# Shaping a nanobody against an ArsR family regulator

Let's begin with a glutamate. It sits on a helix of our target, an ArsR family transcriptional regulator from a Candidatus Bathyarchaeota archaeon, and hydrogen-bonds to the backbone of the starting nanobody's CDR2 loop. Every structure here, and every gain, loss or tie, is computed rather than measured.

Here is the target: MKLRLVASSILDILEREGAGEEEEIYKQIQRLHGDIDRRMFEELLMCLEIQGLIRVSDLSRDRRRIEPVRSEGWGSSSEI

And here is the starting nanobody: QVQLVESGGGLVQAGGSLRLSCAASGLDSSDNSAGWFRQAPGKEREFVAAIFEVVPTLYADSVKGRFTISRDNSKNTQYLQMNSLKPEDTAVYYCAAYDLSGRSSPRGFKYWGQGTQVTVSS

Backbone model:
């Protein structure tokens, strides 16, 4: 229910901005949805990555970059 | 060091069932996101199922309704119950564990078992 809305918001941010740092996306998600705890956010990213909708890479030990997968705009319903 | 050991594979007739186990050691219990993947000969490794702490369990469409992933934290063990098995389920099955600190991996899982063979005969 709420998890699908949060996952959709993550993808919308990435479509609009093209890529982002994990921490910045988390802050935007918290502003949009309120009390999204860090564990939930991390597990949602993992679901999106498993489904092939995003890529996650390290910029440094504490910083991660999140990118949309280019062709993901197709029939984009994903399971959470 | 983290170790994952799969067991429970074998030969089974189509329509049958198997239960795979994955015993983990060296993992922090707070990182209990885990999953199963499989690889048939000549094919790329594919996702099967993942169990999380917070978000709902995720299944590949090809196994939904037939497979169930579960976890027993007291034994540090996860399970994959496979029912209504089909010949196309034949593969080496790998368990995997998620590492929140090591997200540079393509699928978010850093630790992998050695695999257990499942063969479904028609």
């Amino acid at each position: 229910m709420k998890l699908r809305l949060v996952a959709s918001s993550i993808l919308d941010i990435l479509e609009r901005e093209g890529a982002g740092e994990e921490e910045e996306i988390y802050k935007q998600i918290q502003r949009l949805h309120g009390d999204i705890d860090r564990r939930m956010f991390e597990e949602l990213l993992m679901c999106l990555e498993i489904q092939g909708l995003i890529r996650v890479s390290d910029l440094s030990r504490d910083r991660r970059r999140i990118e949309p997968v280019r062709s993901e705009g197709w029939g984009s319903s994903s399971e959470i | 060091q983290v170790q994952l050991v799969e067991s429970g594979g074998g030969l089974v007739q189509a329509g049958g069932s198997l239960r795979l186990s994955c015993a983990a050691s060296g993992l922090d219990s707070s990182d209990n996101s885990a999953g199963w993947f499989r690889q048939a000969p000549g094919k790329e490794r594919e996702f099967v199922a993942a169990i999380f702490e917070v978000v709902p369990t995720l299944y590949a469409d090809s196994v939904k309704g037939r497979f169930t992933i579960s976890r027993d934290n007291s034994k540090n063990t996860q399970y994959l119950q496979m029912n209504s098995l089909k010949p196309e389920d034949t593969a080496v099955y790998y368990c995997a564990a998620y590492d929140l600190s090591g997200r540079s991996s393509p699928r978010g899982f850093k630790y992998w078992g050695q695999g257990t063979q499942v063969t479904v005969s028609s």

We number sequentially along each chain, without an antibody scheme, so our glutamate is target Glu43. Nearby lie the target's nonpolar Met46, Cys47 and Ile50, and its charged Arg39, Glu42, Glu49 and Arg64. Each variant makes substitutions in the best nanobody so far, the current lead.

## F52Y+V55Y

With F52Y+V55Y, the nanobody ends up binding far worse in the prediction. In CDR2, Phe52 rests against target Glu43, Met46 and Cys47, and Val55 against target Leu3, Glu43 and Leu44. With tyrosines, no reliable binding arrangement emerges. Perhaps the added bulk or hydroxyls don't fit, though we can't tell which position objects.

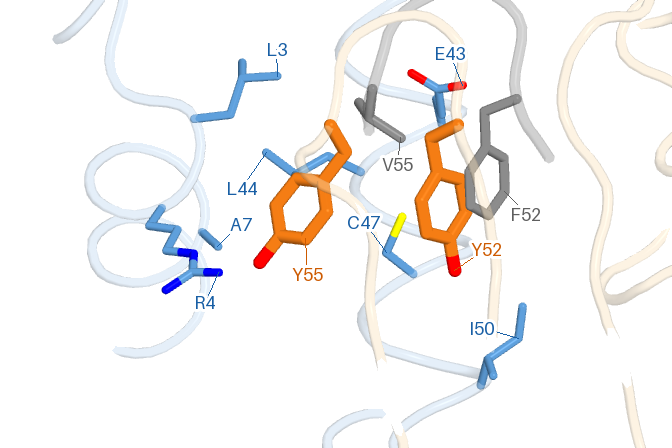
F52Y+V55Y near target Leu3, Glu43 and Cys47, with old side chains gray, new ones orange and target residues blue. These views use one predicted model apiece and draw its polar contacts as dashes; the text counts only contacts that most of the models share.

## L100Y+F109Y

Predicted affinity after L100Y+F109Y holds about level, so we keep the starting design. In CDR3, Leu100 only grazes the target, whereas Tyr100 lies against target Arg39, Glu42 and Glu43, hydrogen-bonding to the last. Tyr109 keeps phenylalanine's contacts with target Met46 and Ile50. The new bond may merely repay the cost of displacing water.

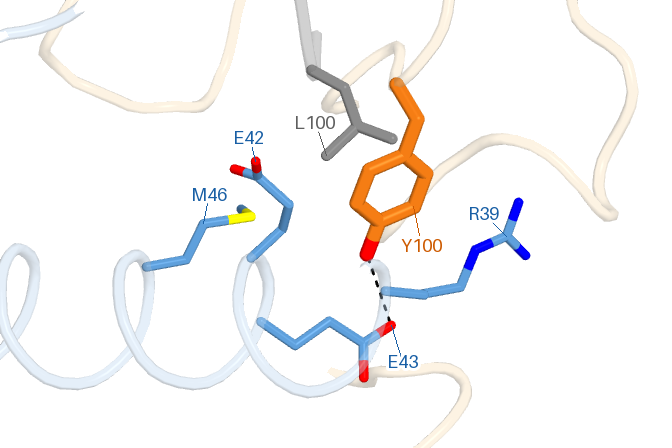
L100Y beside target Arg39, Glu42 and Glu43.

## L100V+S104N+P106N+F109M

Against the current lead, L100V+S104N+P106N+F109M computes as roughly equivalent and isn't kept. Val100 meets target Arg39 and Met46, both asparagines brush target Arg64, and binder Glu53 gains a salt bridge to target Arg39. But Met109 gives up target Met46 and Ile50, so gains and losses may cancel.

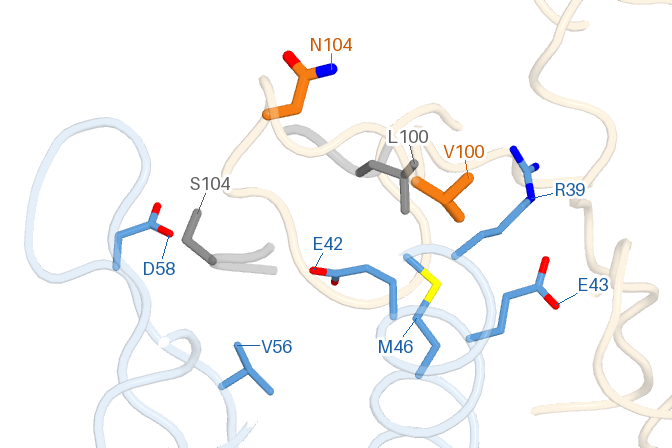
L100V and S104N with target Arg39, Met46 and Val56.

## S30D+F52N

The predicted effect of S30D+F52N on binding is strongly negative. Ser30 in CDR1 hardly reaches target Arg39, while Phe52 covers the central helix, and the variant finds no convincing placement. Losing that ring is the likelier cause, since a small amide replaces little nonpolar surface, but neither substitution is tested alone.

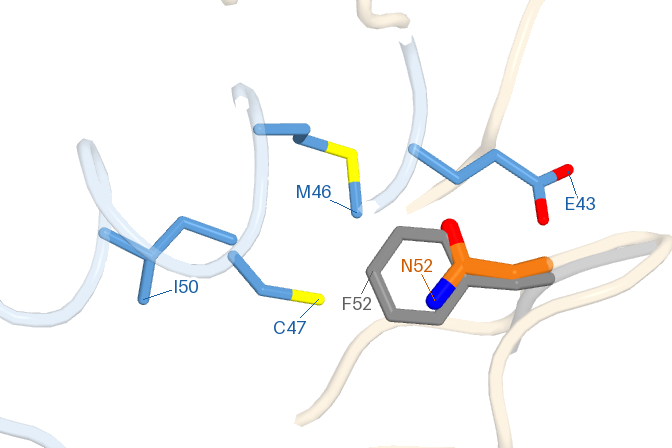
F52N facing target Glu43, Met46, Cys47 and Ile50.

## A34M+T57S

As for A34M+T57S, the nanobody is predicted to bind better, and this becomes the current lead. Neither position 34 in CDR1 nor 57 in CDR2 holds a steady target contact, before or after. Binder Glu53 gains a salt bridge to target Arg39 but also approaches the like-charged target Glu43. The loops may settle differently, though the contacts offer no clear explanation.

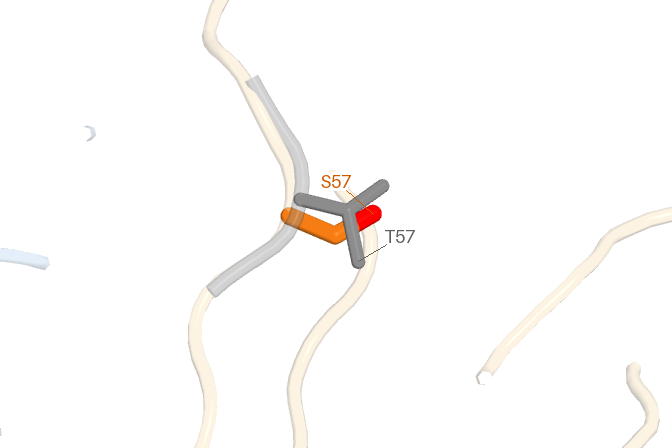
T57S, with no target residue close enough to draw.

## D28T+Y98W

Modelled affinity following D28T+Y98W is about maintained, and the current lead stays. Position 28 in CDR1 remains off the interface. In CDR3, Trp98 leans on target Met46 just as tyrosine does, so the larger ring finds no new partner.

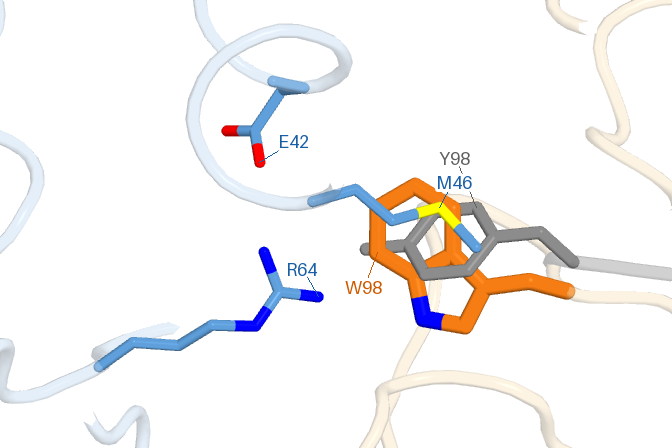
Y98W near target Glu42, Met46 and Arg64.

## S29I+Y98W

Set beside the current lead, S29I+Y98W is predicted to be about equal and is left behind. Position 29 in CDR1 makes no lasting target contact either way. The nanobody shifts, and Trp98 reaches target Ile50 as well as Met46, without evident benefit.

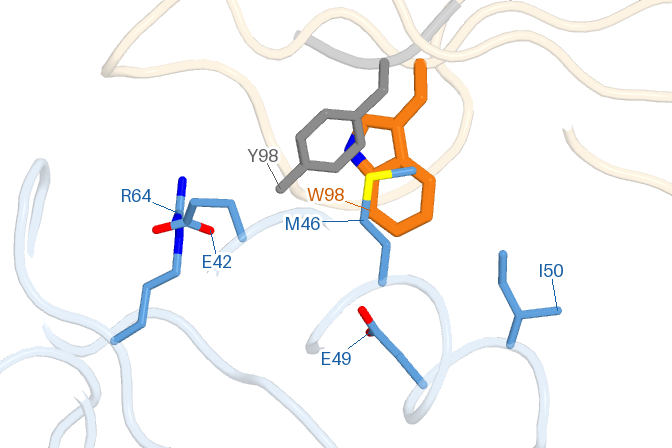
Y98W with target Met46, Glu49 and Ile50.

## L58N+Y98R

L58N+Y98R has a large negative effect on computed binding. Leu58 in CDR2 nestles against target Cys47, Ile50 and Gln51, whereas Asn58 loses Ile50 and only skims the others. Arg98 still meets target Met46, and the nanobody shifts. Both substitutions put polar groups by a largely nonpolar patch, which plausibly explains the loss.

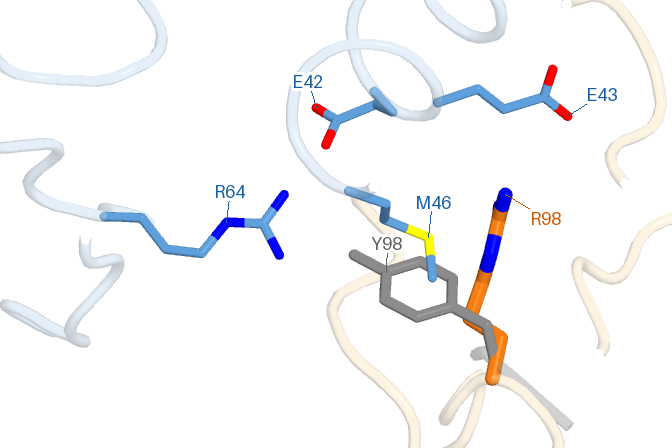
Y98R among target Glu42, Met46 and Arg64.

## D31N+P56R

With D31N+P56R, predicted binding ends up worse. Position 31 in CDR1 grazes target Arg39 either way. In CDR2, Pro56 lightly touches target Leu3, while Arg56 finds no steady partner. Binder Val55 does gain target Cys47, so the cost may lie in losing proline's restraint on the loop.

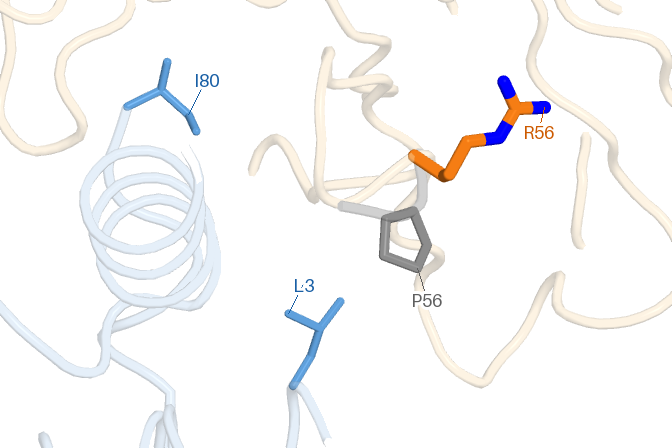
P56R near target Leu3 and Ile80.

## S29I+S33P+E53K+Y98W

Predicted affinity increases following S29I+S33P+E53K+Y98W, and we carry all four forward. Ile29 stays off the target, Pro33 in CDR1 rests on target Met46 where serine only brushes it, and Trp98 spans target Met46 and Ile50. Lys53 trades the salt bridge with target Arg39 for packing beside that like charge, keeping its backbone bond to target Glu43.

The nanobody also shifts: its Asp31 gains a backbone hydrogen bond with target Arg39, and its Arg107 a salt bridge with target Glu49. Since S29I+Y98W alone is neutral, we can infer that S33P, E53K or both are needed, possibly in concert with that pair.

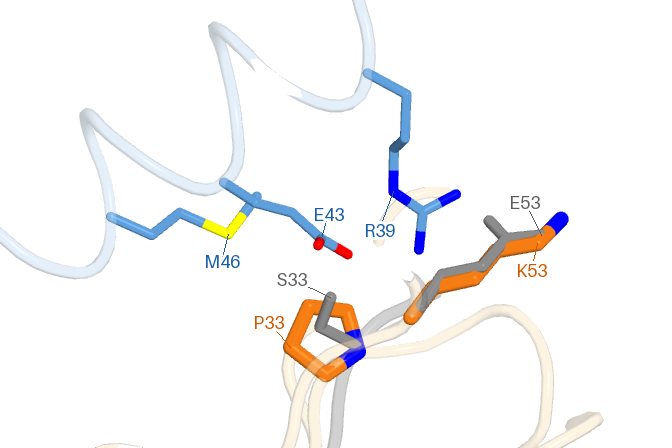
E53K and S33P beside target Arg39, Glu43 and Met46.

## V54S+L58N+W98R+L100I

Compared with the current lead, V54S+L58N+W98R+L100I computes as far worse. Ser54 in CDR2 keeps the backbone bond to target Glu43 but loses valine's packing against it and target Arg39. Asn58 and Arg98 both let go of target Ile50, while Ile100 remains marginal. Arg98 gains a salt bridge to target Glu42 but sits near target Arg64. Lost nonpolar packing probably dominates.

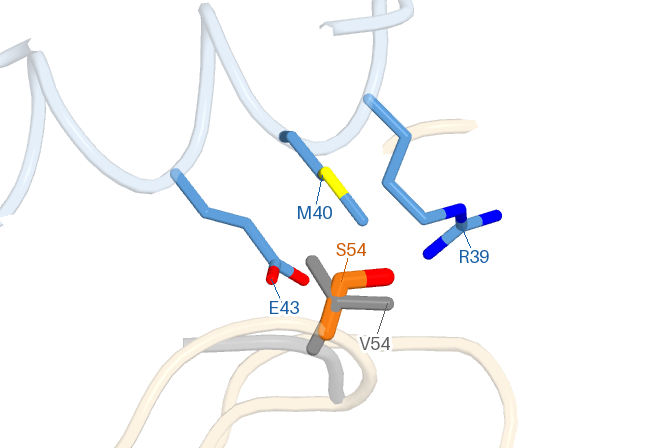
V54S against target Arg39, Met40 and Glu43.

## K53N+L100P

The modelled effect of K53N+L100P on binding is negative. Asn53 adds a hydrogen bond to target Glu43 but leaves target Arg39, and Pro100 loses leucine's faint contacts. Elsewhere, binder Asp31 loses its bond to target Arg39, and binder Arg107 its salt bridge to target Glu49. Those indirect losses may outweigh the new bond.

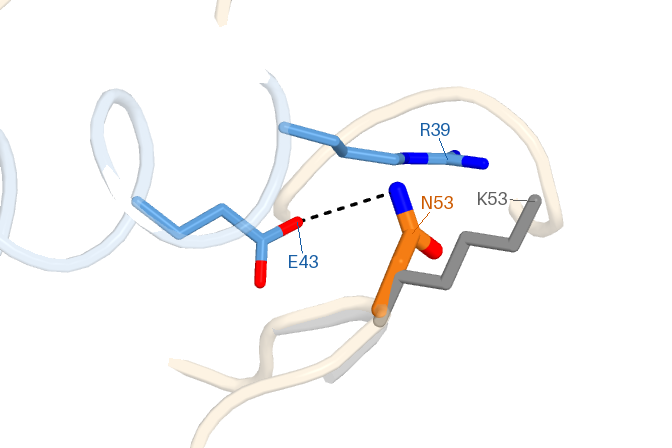
K53N with target Arg39 and Glu43.

## P33W+L58I

As for P33W+L58I, the nanobody is expected to bind far worse. Pro33 sits on target Met46, and Leu58 on target Cys47, Ile50 and Gln51, but the variant yields no dependable complex to compare. Tryptophan may be too large for proline's place, although isoleucine's different branching could also matter.

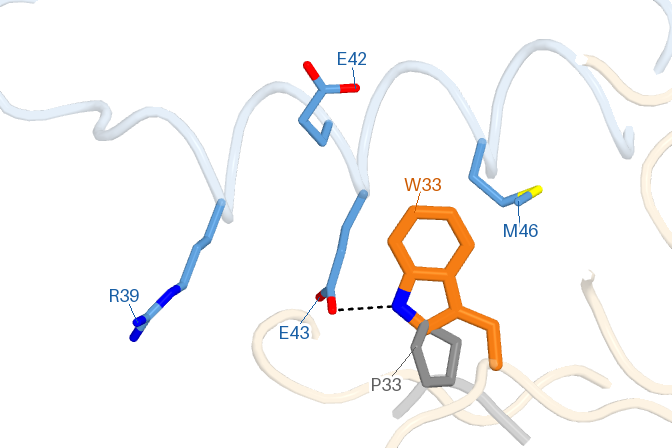
P33W near target Arg39, Glu43 and Met46.

## D31Q+P33V

Computed affinity rises with D31Q+P33V, which becomes the current lead. Gln31 keeps the backbone bond with target Arg39, and Val33 stays on target Met46. What changes is in CDR3, where Trp98 adds target Glu49 and Leu100 settles onto target Met46. The pair may help that neighbouring loop fit more closely.

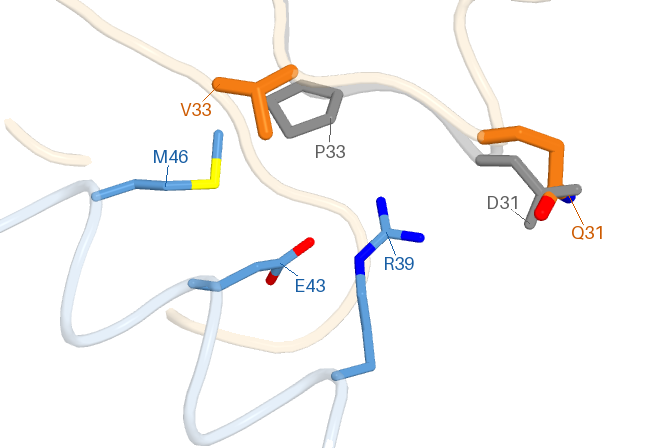
D31Q+P33V beside target Arg39, Glu43 and Met46.

## N32D+R107F

Next to the current lead, N32D+R107F is predicted to be worse. Position 32 in CDR1 only skims target Arg39 in both. Phe107 in CDR3 spreads across target Leu45, Met46, Glu49, Val56 and Arg64, but the salt bridge to Glu49 disappears, as does binder Trp98's contact there. Broader packing apparently doesn't replace the charge pair, though Asp32 may contribute to the loss.

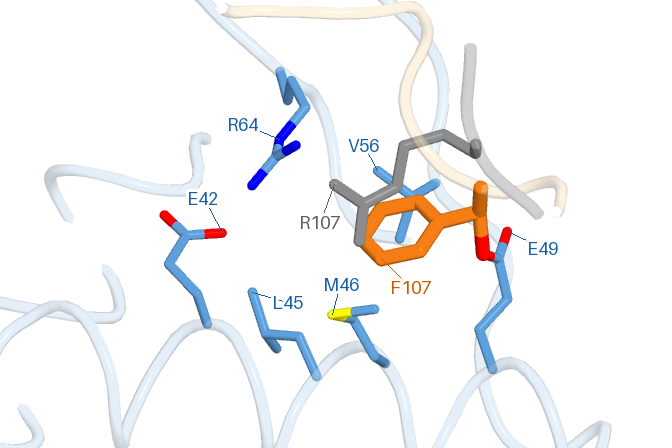
R107F among target Leu45, Glu49, Val56 and Arg64.

## V33A+V54R+R103L+R107A

The effect of V33A+V54R+R103L+R107A on predicted binding is sharply negative. Ala33 still touches target Met46, and Arg54 keeps valine's contacts but brings positive charge to target Arg39. Leu103 exchanges target Arg64 for Glu42, and Ala107 has a backbone bond to target Glu49 in place of the salt bridge. The nanobody shifts, and its Trp98 and Leu100 lose packing. Any of these could contribute.

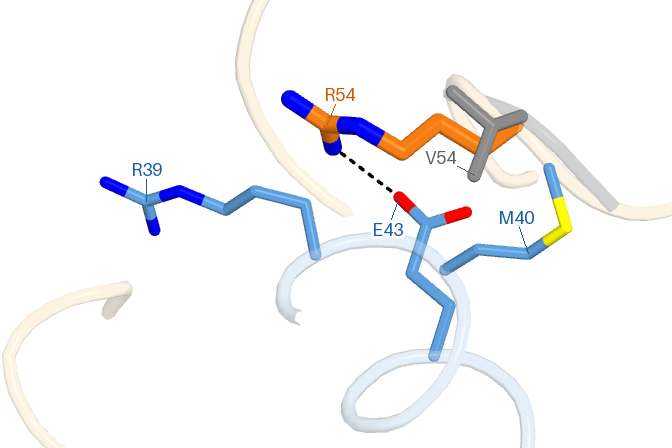
V54R beside target Arg39, Met40 and Glu43.

## S29I+D31Q+S33V+A34M+E53K+T57S+Y98W

These accumulated substitutions give the best design overall, which has a confidently modelled interface and is predicted to bind far better than the start.

Here is its sequence: QVQLVESGGGLVQAGGSLRLSCAASGLDISQNVMGWFRQAPGKEREFVAAIFKVVPSLYADSVKGRFTISRDNSKNTQYLQMNSLKPEDTAVYYCAAWDLSGRSSPRGFKYWGQGTQVTVSS

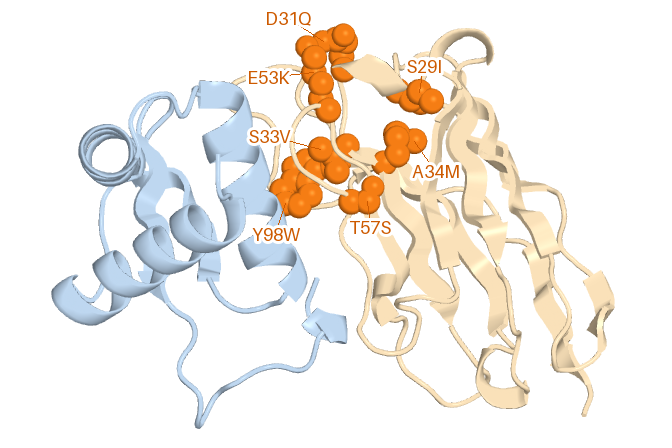
The whole final complex, target pale blue and binder pale orange, with side chains that differ from the start as orange spheres.

So what does this target want? The predictions favor a CDR2 whose backbone at positions 53 to 55 hydrogen-bonds to target Glu43, with nonpolar Phe52, Val54, Val55 and Leu58 covering the helix around it. They favor a compact residue such as valine at binder position 33 and an aromatic ring at 98, both on target Met46, while binder Phe47 and Phe109 cover target Ile50. At the edge, they favor binder Arg107 paired with target Glu49.

The cautions all come from combined substitutions, so each is an inference. The predictions discourage tyrosines at binder positions 52 and 55, great bulk at 33, replacing Pro56, and polar or charged replacements at 52, 54, 58 and 98. And an extra hydrogen bond or wider contact doesn't by itself promise stronger predicted binding.